The target is the putative HAD-hydrolase YfnB from Bacilli.

Target sequence: MKRYRTLLFDVDDTILDFQAAEALALRLLFEDQNIPLTNDMKAQYKTINQGLWRAFEEGKMTRDEVVNTRFSALLKEYGYEADGALLEQKYRRFLEEGHQLIDGAFDLISNLQQQFDLYIVTNGVSHTQYKRLRDSGLFPFFKDIFVSEDTGFQKPMKEYFNYVFERIPQFSAEHTLIIGDSLTADIKGGQLAGLDTCWMNPDMKPNVPEIIPTYEIRKLEELYHILNIENTVSC

Starting minibinder sequence: MRSLEELDDASIEFFKELRKIRRDIGDDLFKEIAQELIEINLKDFKDVDELIDEYDKLGKKYAKNKKFIEFLDEFKKKYL

Predicted starting complex, target first:
């Protein structure tokens, strides 16, 4: 008897490479503006962006101020005047073009859908996540896709998980595993919702005392052992 | 007639609505249709008529599934 029948997958940095999507979006933004993106600019962007998010964490800026300032601040250092809000809007459109897979994700998902009911559980914008799932080729393998924007709630809220569970036929918490990279959104949220949890932690980040995942993996292929199935690649 | 960008946005709505009828058309057929739609490369189209032709090909290929054809007809009225 299989322990799990239902698998809930996070998207970003679990099955799709969100860091690669961000890097692509930055390149496309600079191409759109006809500005050469140099290594010096990439480094300075990282410095500016980190500084702005630190100011946000310290209560000195709002989230909207951070995202609407970072590109104009960068370009001003190189002699360009630009509308930061317009650049942010374009940057977000370019993020939708980023559909790079986490290594092994396509083979894993295509194999798992043969034996398990697969669902997406993701915080994000509905249009963005659907487009990236479509363009990555992963869309057909999931029975349903629960983007926080479509539900009116988000991980780790209990209401988000209740919304999801009500829409899974014959749902059984004891036979459900959530897989994700976010200790707070996926692991704590899944734990509070009564699920076993699998923390995707390739960077070996330390956990926190009250958030102990049922499983911890560094590579997606480790799920085959947890799920007690063979690693077979579809041809 | 709609722009290719507007049809790409409508394509996203198509996937969202298609999944709602997954049970009605069956899992195997849903996966097949979804894969066909993914293989349509919107970025290579030169005009809207080429995209419309691809959707018409899907209708012809899966004409025997009445639930899918009803769905496709409703989508065409709204977006095409």
């Amino acid at each position: 008897m299989k322990r799990y029948r239902t698998l809930l997958f996070d998207v970003d940095d679990t099955i799709l490479d969100f860091q690669a999507a961000e890097a692509l979006a930055l390149r496309l933004l600079f191409e759109d503006q006809n500005i050469p993106l140099t290594n010096d600019m990439k480094a300075q962007y990282k410095t500016i962006n980190q500084g702005l998010w630190r100011a946000f964490e310290e209560g000195k800026m709002t989230r909207d101020e951070v995202v609407n300032t970072r590109f104009s601040a960068l370009l001003k250092e190189y002699g360009y005047e630009a509308d930061g809000a317009l650049l942010e809007q374009k940057y977000r459109r370019f993020l939708e073009e980023g559909h790079q897979l986490i290594d092994g994700a396509f083979d894993l998902i295509s194999n798992l859908q043969q034996q398990f009911d697969l669902y997406i559980v993701t915080n994000g914008v509905s249009h963005t996540q659907y487009k990236r799932l479509r363009d990555s080729g992963l869309f057909p393998f999931f029975k349903d896709i629960f983007v926080s924007e479509d539900t009116g709630f988000q991980k780790p809220m209990k209401e988000y998980f209740n919304y999801v569970f009500e829409r899974i036929p014959q749902f059984s918490a004891e036979h459900t595993l959530i897989i994700g990279d976010s200790l707070t959104a996926d692991i704590k949220g899944g734990q509070l919702a009564g699920l076993d949890t699998c923390w995707m932690n390739p960077d070996m980040k330390p956990n926190v005392p009250e958030i102990i995942p049922t499983y911890e993996i560094r590579k997606l292929e480790e799920l085959y052992h947890i799920l007690n199935i063979e690693n077979t690649v579809s041809c | 007639m709609r722009s290719l960008e507007e049809l790409d946005d409508a394509s996203i709505e198509f996937f969202k609505e298609l999944r709602k009828i997954r049970r009605d058309i069956g899992d195997d057929l849903f996966k097949e249709i979804a894969q066909e739609l993914i293989e349509i490369n919107l970025k290579d189209f030169k005009d809207v008529d080429e995209l419309i032709d691809e959707y018409d090909k899907l209708g012809k290929k899966y004409a025997k599934n009445k639930k899918f054809i009803e769905f496709l007809d409703e989508f065409k009225k709204k977006y095409l």

All structures and binding changes here are computed predictions, not laboratory measurements.

Mutating S to E at position 11 and D to E at position 27 in the binder produces looser predicted binding than the starting design, which remains the parent sequence. In helix 1, E11 turns a hydrogen bond with target R134 into a salt bridge, and in helix 2, E27 keeps the salt bridge to target K143. The cost may lie with binder R19, which shifts and loses its bonds to target Y130 and D144.

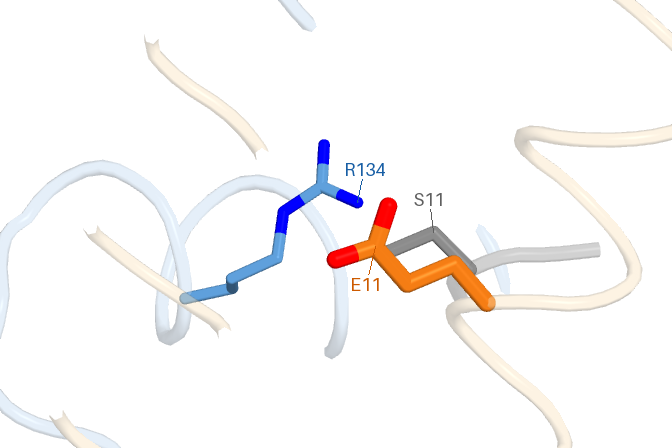
S to E at position 11 beside target R134, with the old side chain gray, the new one orange and the target blue. These views use one predicted model apiece and draw its polar contacts as dashes; the text counts only contacts that most of the models share.

Computed against the parent, E to K at position 5, D to G at position 8 and R to H at position 23, all in helix 1, are negative for binding. K5 puts a positive charge beside target R93, where E5 formed a salt bridge, and G8 gives up the salt bridges to target K131 and R134. Position 23 loses only a glancing contact, so the lost charge pairing is the likelier cause.

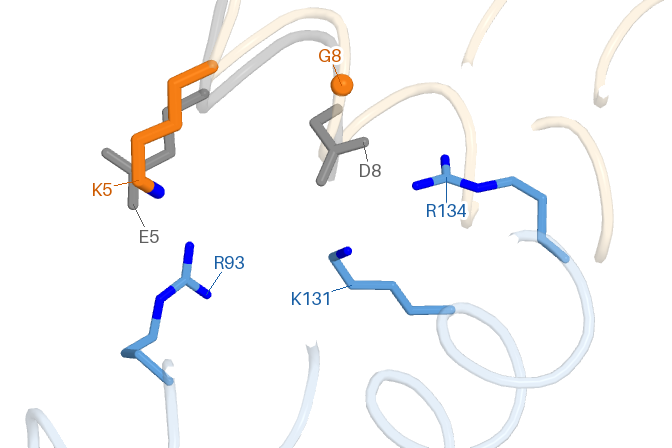
D to G at position 8 and E to K at position 5, with target R93, K131 and R134.

The variant with F to L at position 15, K to L at position 31 and I to V at position 38 is predicted to bind about as well, and the parent stays. L15 rests against target R134 and F139 as the ring did. In helix 2, L31 trades a hydrogen bond to target Q113 for contact with P140, while the shorter V38 keeps target P140 but loses G137. Smaller nonpolar side chains appear tolerable at 15 and 38.

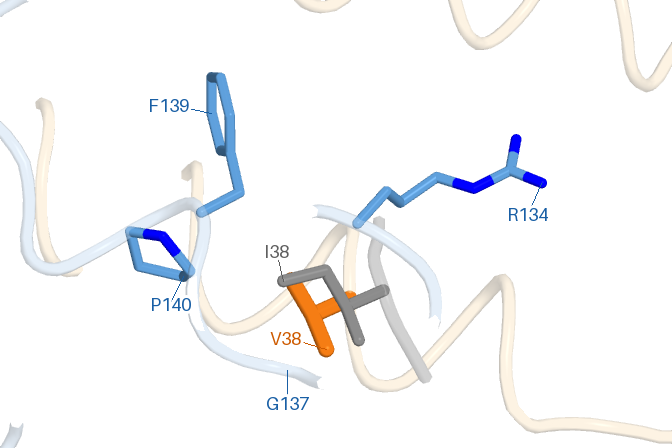
I to V at position 38, with target R134, G137, F139 and P140.

With D to Q at position 8, R to Q at position 19 and L to Y at position 42, modelled affinity comes out far behind the parent's. Neutral Q8 loses the salt bridges to target K131 and R134. Q19, in helix 1, leaves target Y130, D144 and I145 for F139, and Y42, in helix 2, gains a hydrogen bond to the backbone of target D135. The lost salt bridges may outweigh that gain, but no mutation is isolated.

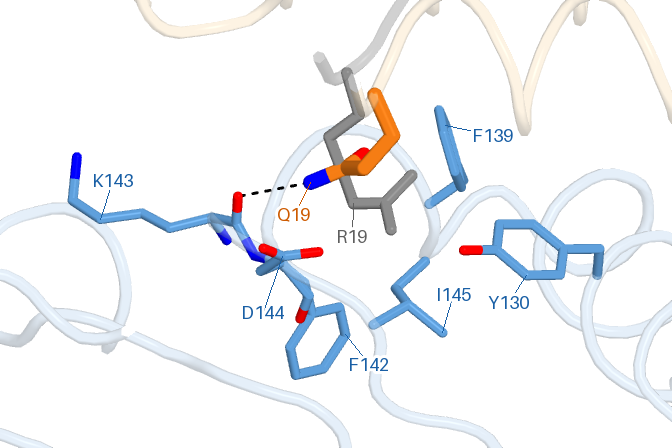
R to Q at position 19, with target Y130, F139, D144 and I145.

D to A at position 8, I to M at position 12 and K to A at position 43 are predicted to be strongly unfavorable. The variant cannot be placed reliably on the target, so its contacts are unknown. In the parent, I12 lies against target H127, K131 and R134, and D8 pairs with the latter two, while loop residue K43 only grazes target E97. Disruption of the helix 1 patch is a plausible explanation.

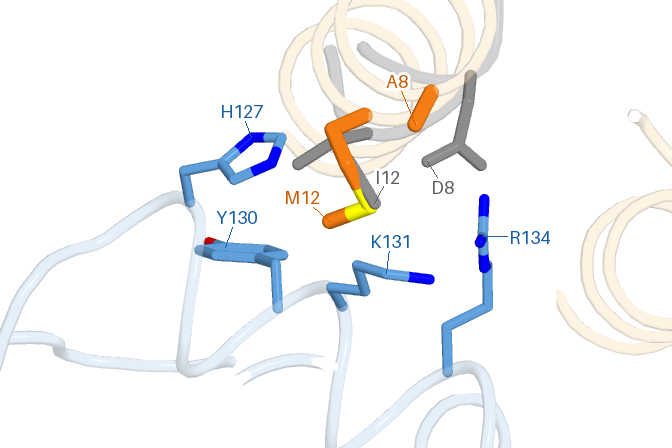
I to M at position 12 and D to A at position 8, with target H127, Y130, K131 and R134.

Mutating I to Q at position 12, F to R at position 30 and I to W at position 38 produces much looser predicted binding. Again there is no trustworthy placement. The parent buries I12 against the target, sets F30 on target F139, and fits I38 against target G137 and P140. Polarity, charge or extra bulk could each spoil these nonpolar contacts.

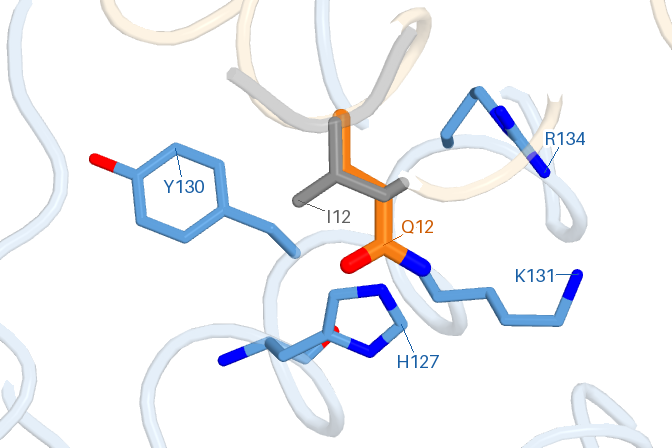
I to Q at position 12, laid onto the parent's pose, with target H127, Y130, K131 and R134.

The computed outcome of F to I at position 30 and I to Y at position 38 is strongly negative for binding. I30 no longer reaches target F139, and Y38 keeps target G137 but loses P140. Binder R19 also lets go of target Y130 and I145 and breaks its salt bridge to D144. Helix 2 seems to need a matching shape here as well as hydrophobicity.

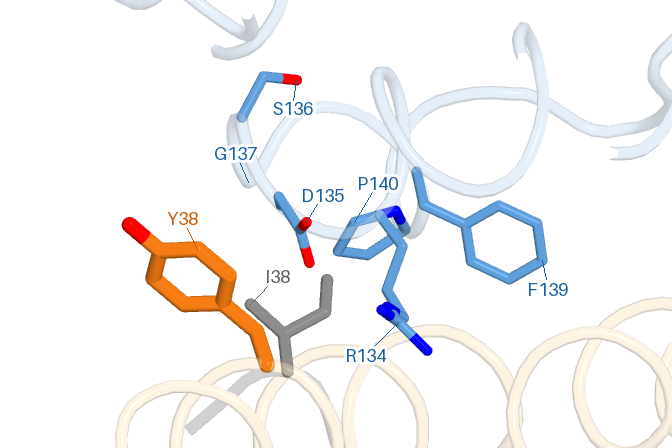
I to Y at position 38, with target G137, F139 and P140 among the surrounding residues.

The variant with D to E at position 24, Q to Y at position 35 and N to A at position 41 is predicted to bind better and becomes the parent sequence. Where Q35 only brushed target P140, Y35 lies against both P140 and F141. A41 settles against target R134, whereas N41 had no lasting contact, and position 24 stays off the interface. The added helix 2 packing probably outweighs the contacts lost elsewhere with target I145 and G137.

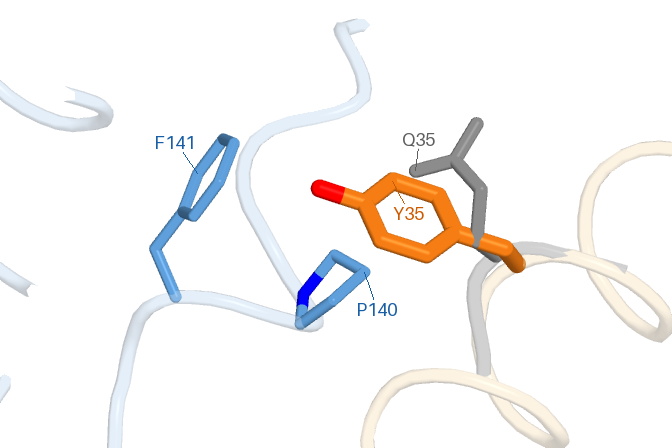
Q to Y at position 35, with target P140 and F141.

With R to T at position 22, K to Q at position 31 and L to K at position 42, predicted affinity comes out behind the new parent's. The short T22, in helix 1, loses contact with target K143, suggesting that arginine's reach is useful despite the like charges. Q31 moves its hydrogen bond from target Q113 to the P140 backbone, and K42 loses a faint contact with target D135.

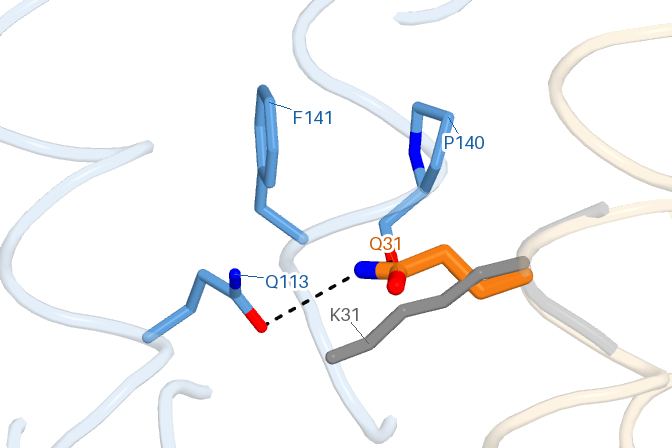
K to Q at position 31, with target Q113, P140 and F141.

R to Q at position 19 and E to A at position 39 are favorable for predicted binding, and both are carried forward. Q19 gives up the hydrogen bond to target Y130 and the salt bridge to D144, but nestles against F139 and D144 and bonds to the backbone of F142 and K143. Binder R22 gains a bond to the target P140 backbone, while position 39 has no lasting contact before or after. Backbone bonding may explain the gain. Q19 also appeared in a much poorer variant, where it lacked these bonds and D8 was replaced, so context evidently matters.

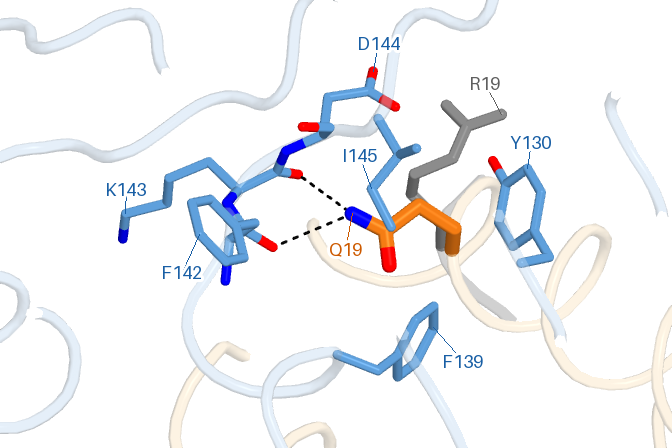
R to Q at position 19, with target Y130, F139, F142, K143 and D144.

Mutating D to Y at position 9, R to Y at position 22 and A to I at position 34 produces much looser predicted binding. Y9, in helix 1, still meets target H127 but loses the salt bridge to R93. Y22 hydrogen bonds to target K143 but drops the backbone bonds to P140 and F142. In helix 2, I34 loses target F139 and neighboring Y35 loses target F141, perhaps because alanine's space is too small for isoleucine.

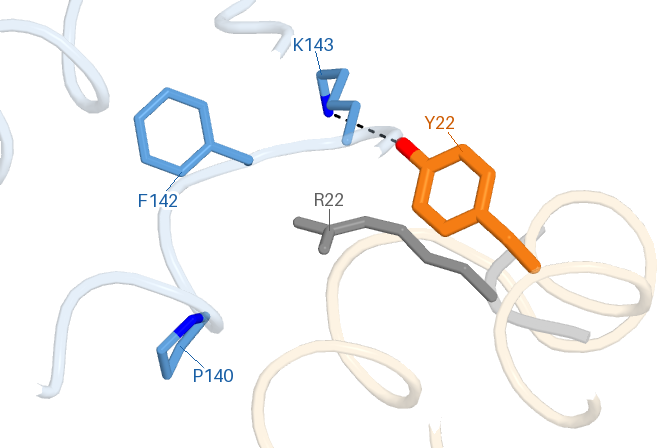
R to Y at position 22, with target P140, F142 and K143.

Computed against the parent, Y to M at position 35, F to Y at position 45 and K to E at position 77 are positive for binding, and this variant becomes the parent sequence. Flexible M35 covers target P140 and F141 as tyrosine did, and binder K31 gains contact with P140. Positions 45, in a loop, and 77, in helix 4, remain off the interface. The contacts do not clearly explain the gain.

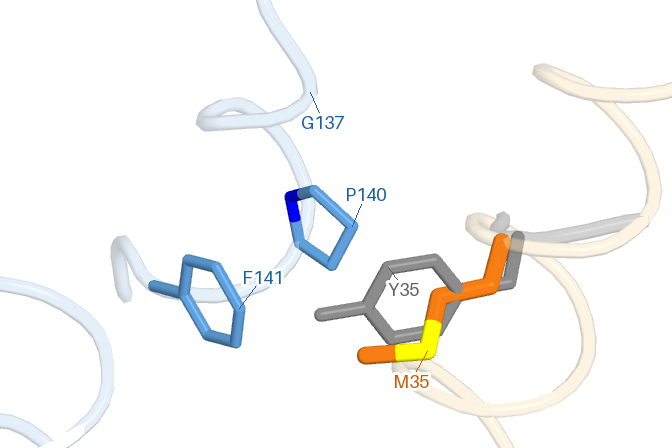
Y to M at position 35, with target G137, P140 and F141.

The variant with D to E at position 8, F to W at position 30 and K to D at position 31 is predicted to bind far worse. E8 preserves the salt bridges to target K131 and R134. W30 stays on target F139 but swaps packing against P140 for a backbone hydrogen bond, and D31 loses both the bond to target Q113 and contact with P140. Binder D9 and A34 also part from target H127 and F139, respectively, suggesting a disturbed fit along both helices.

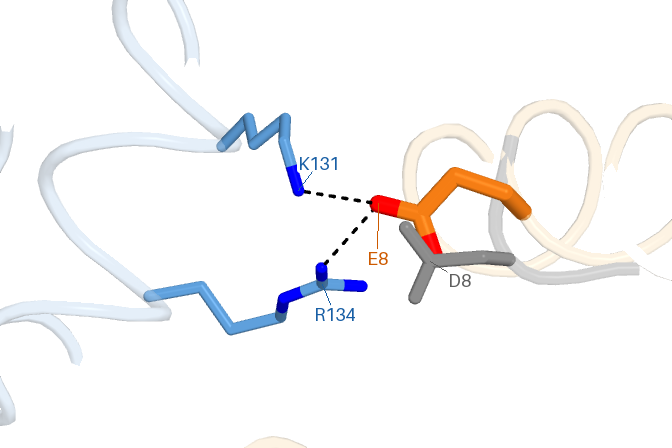
D to E at position 8, with target K131 and R134.

With D to Q at position 27, A to E at position 41 and L to H at position 42, modelled affinity comes out behind. Q27 loses the salt bridge to target K143, E41 gains one to target R134, and H42 keeps contact with target D135. Binder D9 loses target H127, and binder R22 loses its bond to target P140. The new charge pair apparently does not repay these losses.

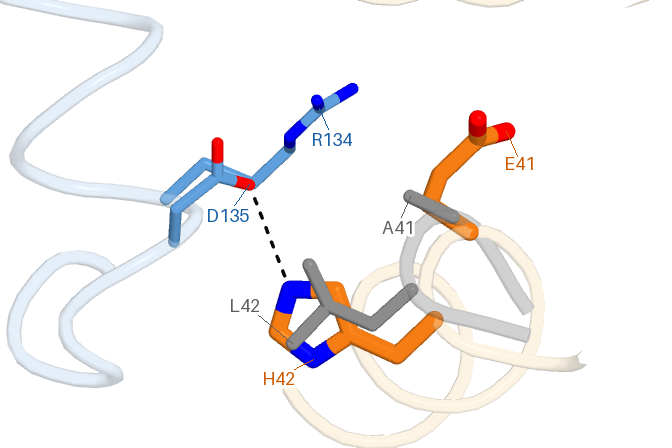
A to E at position 41 and L to H at position 42, with target R134 and D135.

D to Q at position 9 and A to D at position 41 are predicted to be strongly unfavorable. Q9 escapes the like charge of target E96 but loses the salt bridge to R93 and the hydrogen bond to H127. Binder E5 loses its pairing with R93 too. Although D41 forms a salt bridge with target R134, anchoring the start of helix 1 seems to matter more.

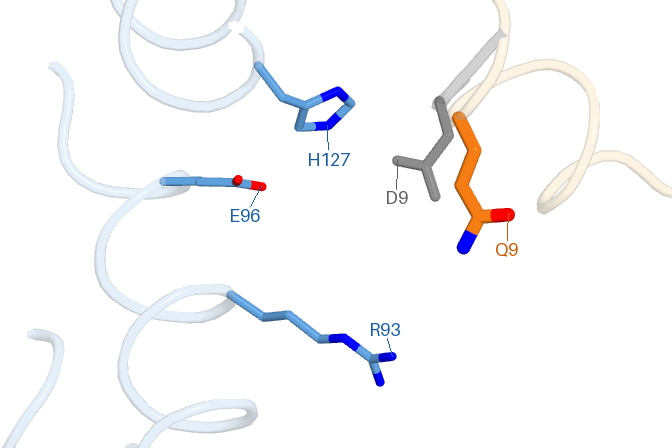
D to Q at position 9, with target R93, E96 and H127.

Mutating Q to R at position 19, F to I at position 30 and M to Y at position 35 produces much looser predicted binding. R19 loses the backbone bond to target K143, I30 withdraws from target F139 and P140, and Y35 misses target F141. Binder R22 also loses its bonds to the target backbone. Both variants containing I30 fare poorly, which points toward the missing ring without isolating it.

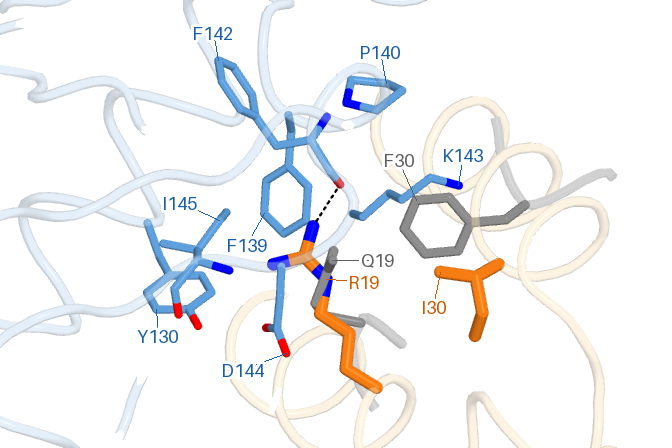
Q to R at position 19 and F to I at position 30, with target F139, P140, F142, K143 and D144.

The computed outcome of D to I at position 9, F to L at position 30 and K to L at position 31 is strongly negative for binding. I9 touches target H127 but can neither hydrogen bond to it nor pair with R93, and L30 falls away from target F139 and P140. L31 exchanges target Q113 for P140 and F141. Since L31 appeared earlier in a neutral variant, positions 9 and 30 are the likelier causes.

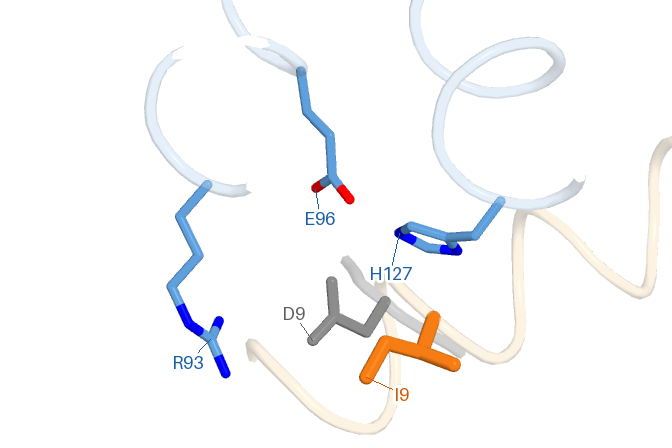
D to I at position 9, with target R93, E96 and H127.

The best design is predicted to bind far better than the start, with a confidently modelled interface. It carries R to Q at position 19, D to E at 24, Q to M at 35, E to A at 39, N to A at 41, F to Y at 45 and K to E at 77.

Final sequence: MRSLEELDDASIEFFKELQKIRREIGDDLFKEIAMELIAIALKDYKDVDELIDEYDKLGKKYAKNKKFIEFLDEFKEKYL

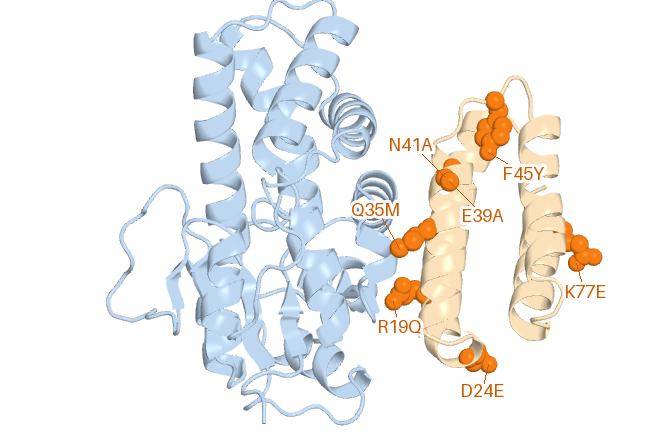
The final complex, with the target pale blue, the binder pale orange and the side chains that differ from the start as orange spheres.

Against this target, the predictions favor a binder whose first helix begins with acidic side chains: E5 and D9 for target R93, and D8 for target K131 and R134. Nonpolar I12 and F15 follow, and K16 pairs with target D150. Farther along, Q19 and R22 supply hydrogen bonds to the target backbone at P140, F142 and K143.

On helix 2, the predictions favor a closely fitted nonpolar face over target F139, P140 and F141, built from phenylalanine at 30, a small residue at 34, methionine or tyrosine at 35 and an aliphatic residue at 38. Around it, binder D27 pairs with target K143, binder K31 reaches target Q113, and binder A41 sits against target R134.

Because the mutations come in groups, what to avoid is inferred from recurring patterns. Every variant that replaces binder D8, D9, I12, R22, D27 or F30 is predicted to bind worse, even when the replacement is chemically similar. So is every variant that adds a salt bridge to target R134 from position 11 or 41. The predictions favor keeping the acidic anchors and the F30 ring, then adding snug nonpolar contact and backbone hydrogen bonds around them.